# Nanobody design against a Rhodobacterales tetratricopeptide repeat protein

The target is a tetratricopeptide repeat protein from Rhodobacterales, or possibly one domain of it. The site is a largely helical surface where nonpolar patches lie among charged side chains.

Target sequence: MLRTLVRATAVFLVMALPAAAQDTGVDEEMQQIATAVEGLHEKAEAGNAKAAFYLSSLYHVGMFVSPDRQKAIDYLQAASDGGDPDGQYYLGLHHINGVDMERDVEAGTELIRAAAEAGHHAAKIAVEQHLDK

Starting nanobody (VHH) sequence: QVQLVESGGGSVQPGESLRLSCQASGRIFRFFYMAWYRQAPGKQRELVARISLFGNTEYGDSAWGRFTISRDNTRNTVYLQMTSLNVEDTAVYYCNGEDLGGGGGGGGDDYWGRGTQVTVSS

Numbering runs sequentially along each chain and follows no antibody scheme. At the start, the binder's CDR1 lies against target residues including I33, A36 and F64, CDR2 meets Y54 and S57, and CDR3 pairs acidic side chains with K43 and K50. All structures and effects on binding here are computed, judged from how a structure prediction model rates the interface, and none is measured.

## 1. R30P

Binder R30, in CDR1, forms a salt bridge with target E29 and rests on F64. With proline here, the design is predicted to bind worse than the start. The model cannot place the variant with confidence. Proline restricts the backbone and removes its amide hydrogen, which may matter more than the lost charge.

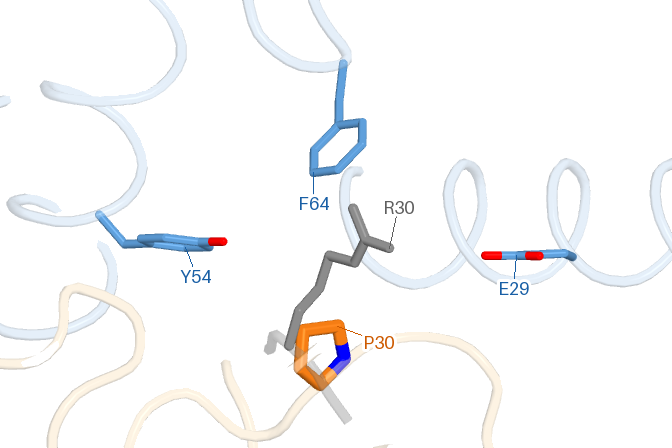
R30P laid onto the earlier pose near target E29, Y54 and F64, with the old side chain gray, the new one orange and target residues blue. Here and below, any dashes link polar atoms that lie close in one sampled model; the description keeps to bonds found in a majority of the models.

## 2. G101W

Binder G101, in CDR3, only grazes target T35, A36, G39 and L40. Tryptophan is predicted to be neutral and is not kept. The pose shifts, with the new ring against target I33, A36, V37, L40, L58 and F64. Binder F31 covers much of that patch in the starting design, so the mutation may just trade one hydrophobic contact for another.

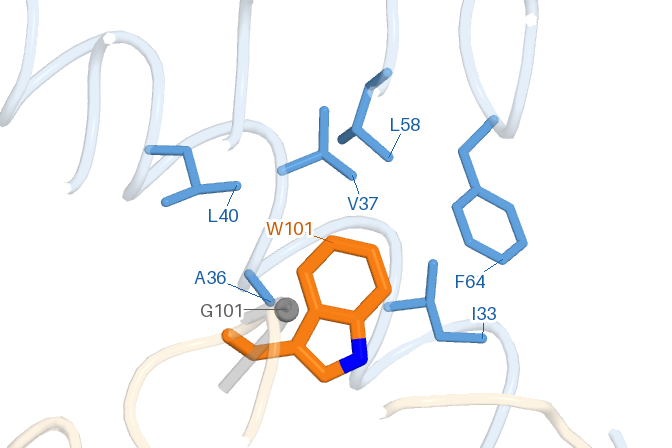
G101W with the old binder laid onto the new pose, among target I33, A36, V37, L40, L58 and F64.

## 3. I28F and D109S

Binder I28, in CDR1, leans on target Q32 and I33, while D109, in CDR3, makes a salt bridge with K43. The double mutant scores below the starting design and has no reliable pose. Losing the charge pair is a plausible cost, but this step cannot separate it from the effect of the larger ring at 28.

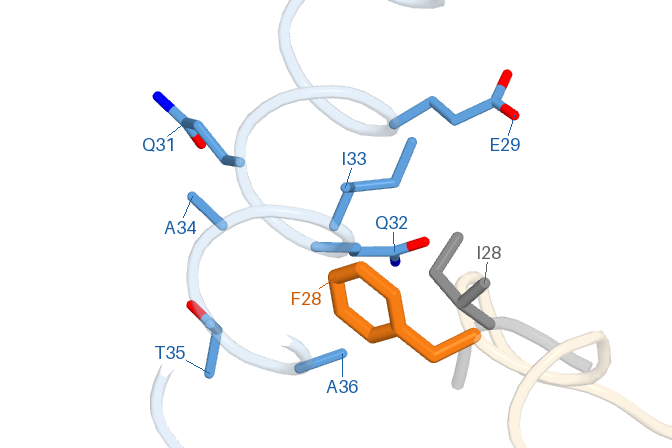
I28F laid onto the earlier pose, beside target Q32, I33 and their neighbors.

## 4. I28K and L100W

This step replaces binder I28, which contacts target Q32 and I33, and CDR3 residue L100, which lies against K50. The pair is computed to be unfavorable, and its docking is uncertain. Lysine brings charge to a partly nonpolar contact, and tryptophan may crowd the space leucine fills; either could be responsible.

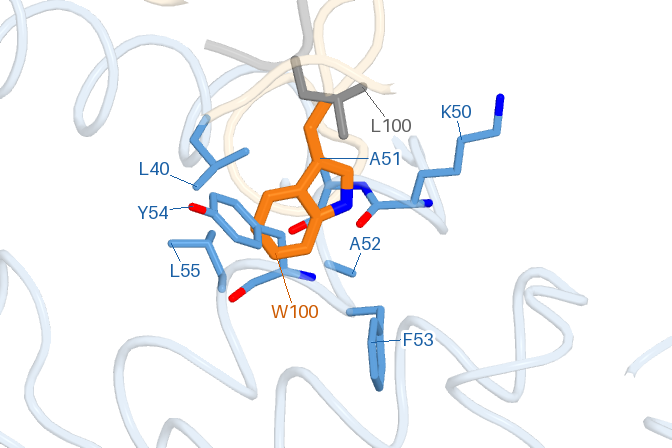
L100W laid onto the earlier pose, near target L40, K50, A51 and Y54.

## 5. L100S

Binder L100, the leucine against target K50, becomes serine with no other change. The modelled interface deteriorates, and no dependable pose emerges. A lysine's long carbon chain offers a nonpolar surface, which serine is probably too short and polar to cover.

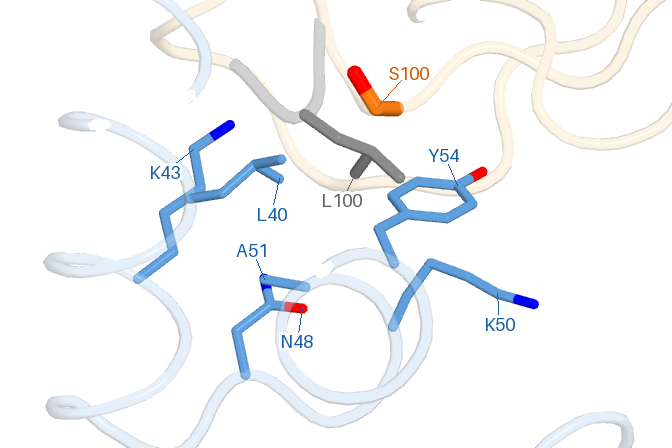
L100S with target L40, K43, N48, K50, A51 and Y54.

## 6. I28W and F31Y

Both mutations are in CDR1, where binder I28 touches target Q32 and I33, and F31 sits on A36, V37, L40 and F64. Together they are predicted to be deleterious. The variant's position on the target is unresolved. A hydroxyl may be unwelcome in the nonpolar patch around F31, or tryptophan may be too large at 28.

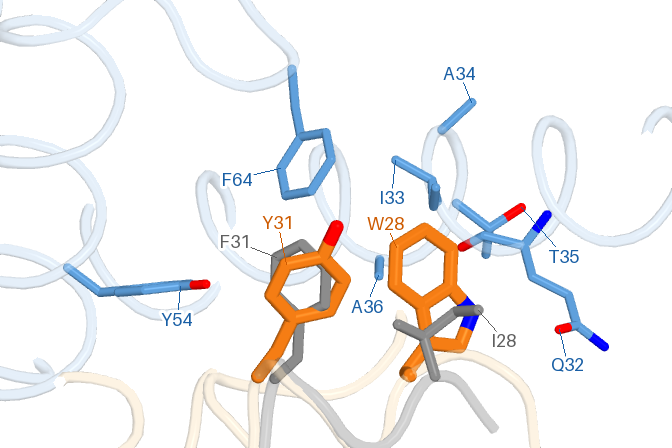
F31Y and I28W laid onto the earlier pose, near target Q32, I33, A36, Y54 and F64.

## 7. E58L

Binder E58, in CDR2, has no consistent contact with the target. With leucine, the modelled interface improves, and this becomes the best design so far. The new side chain nestles against target P85, A118, G119 and H120. Elsewhere, binder N56 gains contact with target D86 and a hydrogen bond to Y90, and the R30 backbone bonds to target Y54. Leucine probably suits this shallow, weakly polar patch because it can be buried without the cost of stripping water from a charge.

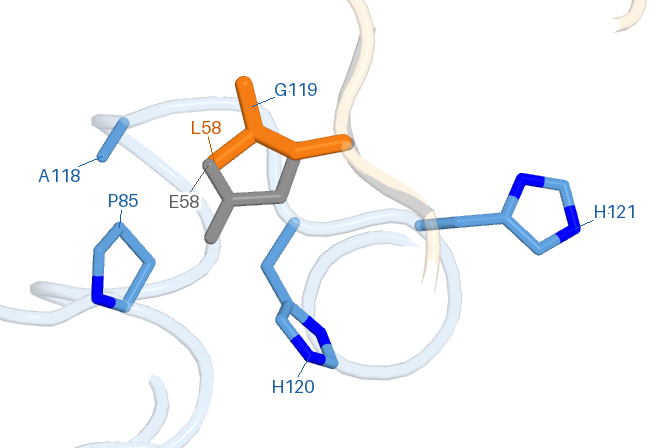
E58L with the old binder laid onto the new pose, beside target P85, A118, G119, H120 and H121.

## 8. G102W and G104P

In the CDR3 of the E58L design, G102 brushes target G39 and K43, and the G104 backbone hydrogen-bonds to E42. The variant scores far below the best design so far, with no trustworthy pose. Glycine allows backbone shapes that other residues resist, so the bulky ring, the rigid proline or both may keep the loop from lying along the helix.

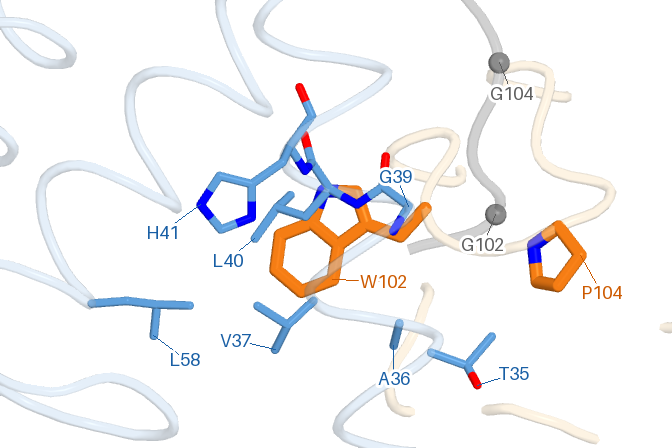
G102W and G104P laid onto the earlier pose, near target T35, A36, G39, L40 and H41.

## 9. F31P

Binder F31 at this point spans target I33, A36, V37, L40, Y54 and F64. Proline in its place is predicted to bind much worse. The model no longer settles on a docking arrangement. The likely reason is that proline cannot fill the space of the aromatic ring, and it may distort CDR1 as well.

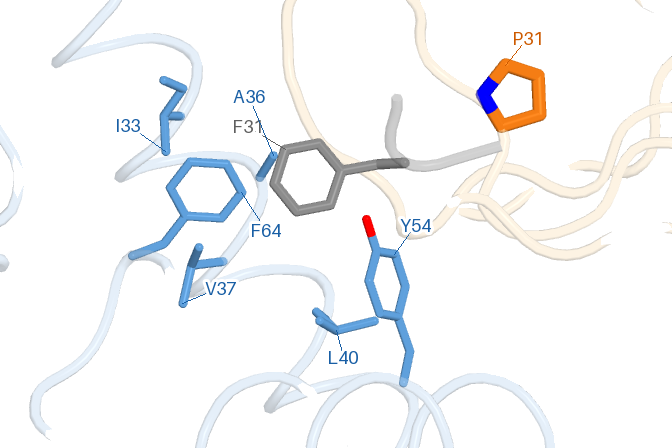
F31P laid onto the earlier pose, facing target I33, A36, V37, L40, Y54 and F64.

## 10. I28M and G102Y

Binder I28 rests on target Q32, and G102 lightly touches G39 and K43. Changing both is computed to be strongly unfavorable, leaving the pose in doubt. As in step 8, an aromatic residue at 102 accompanies a large decline. That hints at too little room for a ring, though neither step tests it alone.

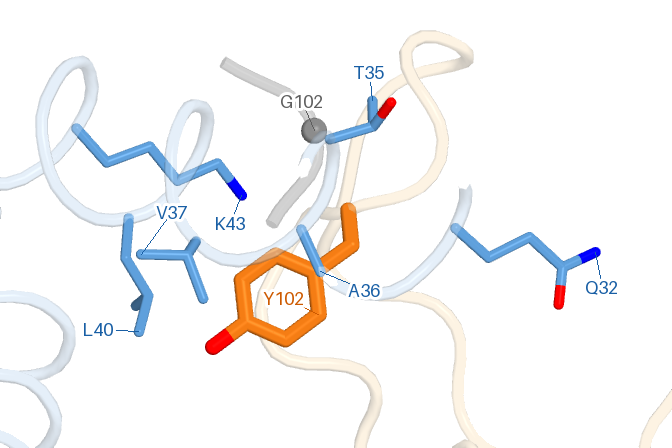
G102Y with target Q32, T35, A36, V37, L40 and K43.

## 11. R30M and S52N

Binder R30 pairs with target E29, lies on F64 and bonds through its backbone to Y54, while S52, in CDR2, scarcely reaches D86. The variant is predicted to bind better and becomes the best design so far, carrying E58L forward. M30 keeps only the F64 contact. N52 lies against target Y54 and hydrogen-bonds to D86, and binder D109 gains packing against K43. Asparagine's longer reach may explain the gain, but the mutations are not tested separately. The E29 salt bridge appears dispensable here.

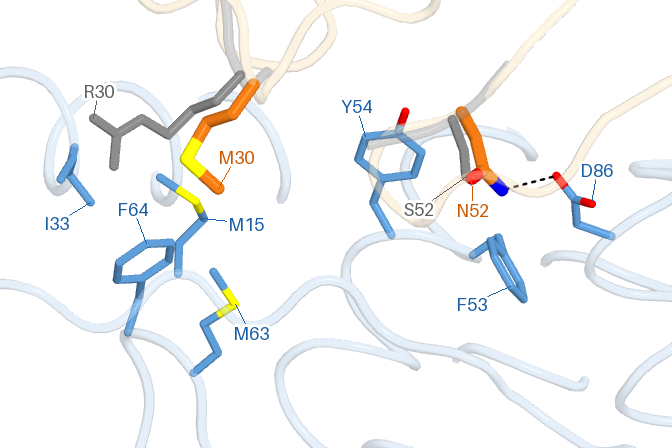
R30M and S52N with target residues including Y54, F64 and D86.

## 12. F31L and G55D

In the updated design, binder F31 covers target A36, L40 and F64, and G55, in CDR2, makes no lasting contact. This pair scores below the best design so far. L31 touches target A36, Y54 and F64, while D55 finds no partner. Binder L100 picks up L40 and N56 packs against Y90, but CDR3 loses hydrogen bonds to N48 and E42 and its packing on K43. The smaller side chain at 31 may let the binder shift, although the aspartate could also contribute.

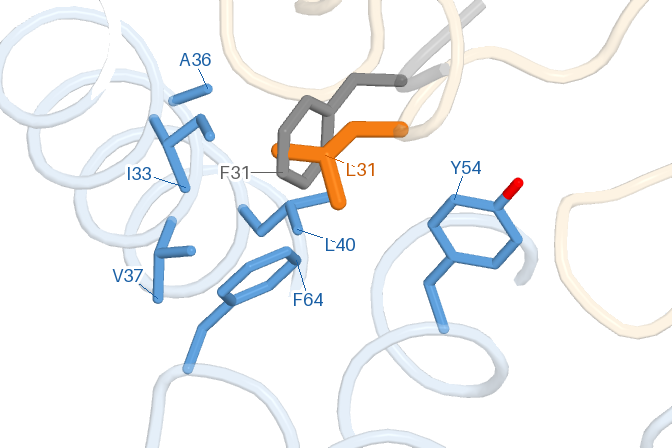
F31L among target I33, A36, V37, L40, Y54 and F64.

## 13. Y33W and G105L

Binder Y33, in CDR1, contacts target K50 and Y54, whereas G105, in CDR3, just skims A46. With both replaced, the modelled interface deteriorates. W33 keeps K50 but loses Y54, and L105 adds no real contact. Binder I28 also leaves target I33, G104 loses its bond to E42, and D109 no longer packs against K43. The extra bulk seems to disturb the fit without covering new surface.

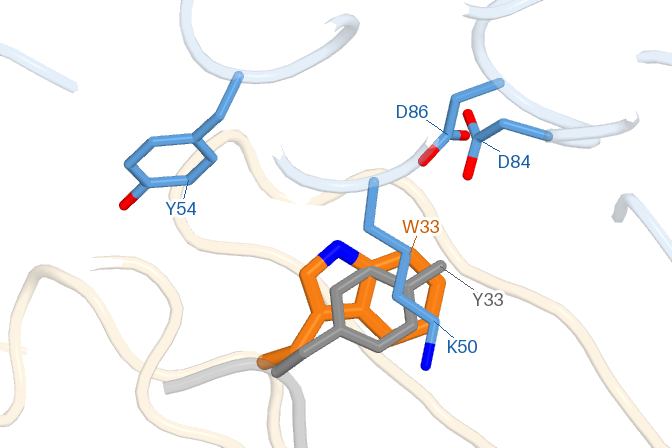
Y33W with target K50, Y54, D84 and D86.

## 14. I28F and G102R

Binder I28 sits against target Q32 and I33, and G102 is at the fringe of K43. The combination is predicted to be neutral and is not carried forward. F28 keeps the same partners, and R102 bonds to K43 through its backbone, while D109 loses its packing there. Phenylalanine is thus tolerated at 28 in this background, which points tentatively to D109S as the problem in step 3. Position 102 can evidently accept a long, flexible side chain.

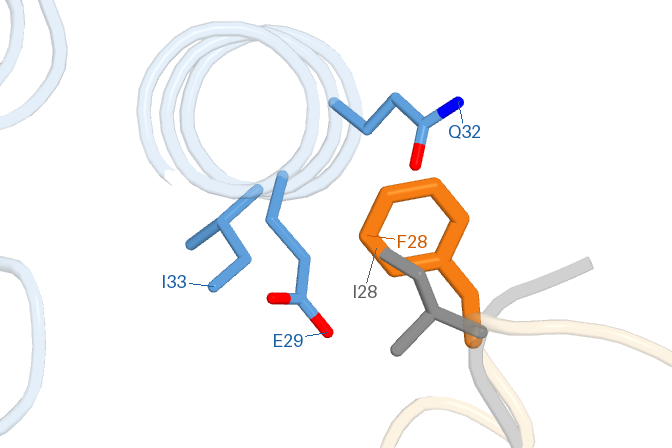
I28F beside target E29, Q32 and I33.

## 15. G106R

Binder G106, in CDR3, makes only glancing contact with target K43. The arginine variant scores level with the best design so far, which stays in place. R106 lies along target A46, G47 and N48, bonding to the G47 backbone and, through its own backbone, to N48. The binder's G105 backbone also bonds to K43. These added contacts do not explain the flat result; the cost of ordering a flexible loop may offset them.

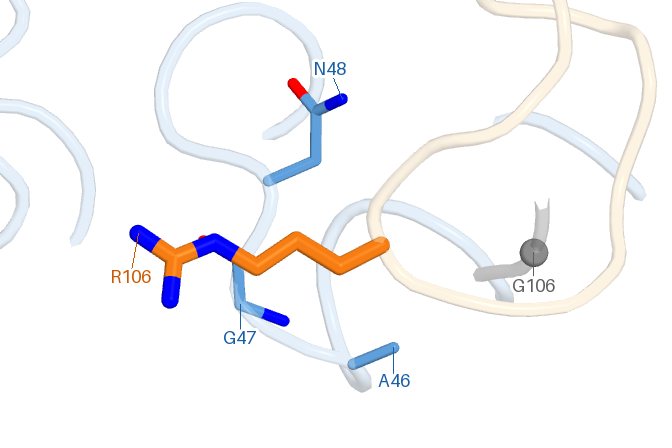
G106R with the old binder laid onto the new pose, next to target A46, G47 and N48.

## 16. L53M and N56S

Both positions are in CDR2. Binder L53 meets target Y54 through packing and a backbone hydrogen bond, and N56 rests on D86 while bonding to Y90. The pair is predicted to be strongly beneficial and is kept. M53 retains the Y54 contacts, and S56 now hydrogen-bonds to target D86 and H120. New backbone bonds link binder F32 to target Y54 and G103 to K43, and binder F54 reaches target F53. The shorter serine may let CDR2 seat more closely, though methionine's flexibility could help too.

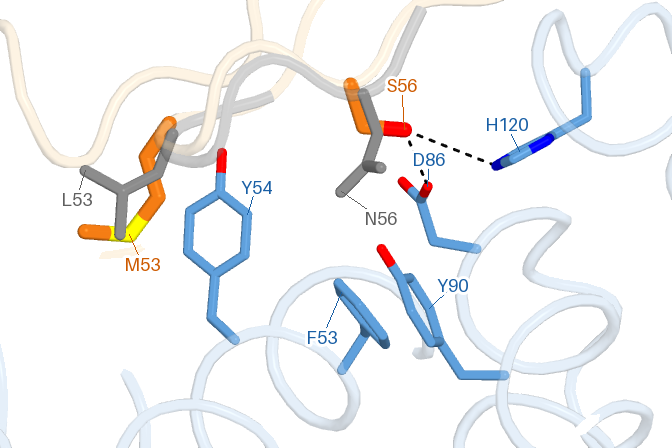
N56S and L53M with target F53, Y54, D86, Y90 and H120.

## What the target wants from a binder

The best design overall combines R30M, S52N, L53M, N56S and E58L. It scores far above the start, with a confidently modelled interface.

Final sequence: QVQLVESGGGSVQPGESLRLSCQASGRIFMFFYMAWYRQAPGKQRELVARINMFGSTLYGDSAWGRFTISRDNTRNTVYLQMTSLNVEDTAVYYCNGEDLGGGGGGGGDDYWGRGTQVTVSS

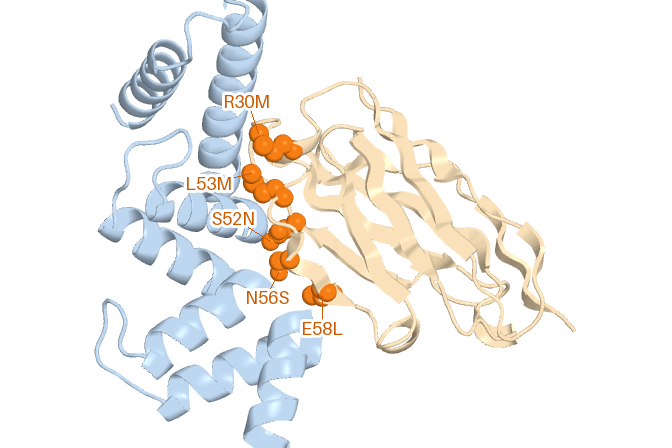
The whole final complex, with the target pale blue, the binder pale orange and side chains that differ from the start as orange spheres.

The predictions favor hydrophobic side chains at binder positions 31, 58 and 100: phenylalanine on the target's A36, L40 and F64 patch, leucine against P85 and A118 to H120, and leucine along K50. Target Y54 is a hub, contacted by binder Y33, N52, M53, F54 and L100.

Target D86 appears to suit compact, neutral hydrogen-bond donors, asparagine at binder 52 and serine at 56, though each arrives with another mutation. Nearby, the backbones of binder T57 and Y59 pair with target H121 and G119. The favored design also keeps acidic E98 and D109 opposite target K50 and K43, with a glycine-rich CDR3 bonding to E42 and K43.

The predictions argue against proline at binder 30 or 31 and serine at 100. Aromatic rings at 102 and tryptophan at 33 are suspect, on evidence from paired mutations only. Large side chains at 101 or 106 add contacts but bring no predicted gain in binding.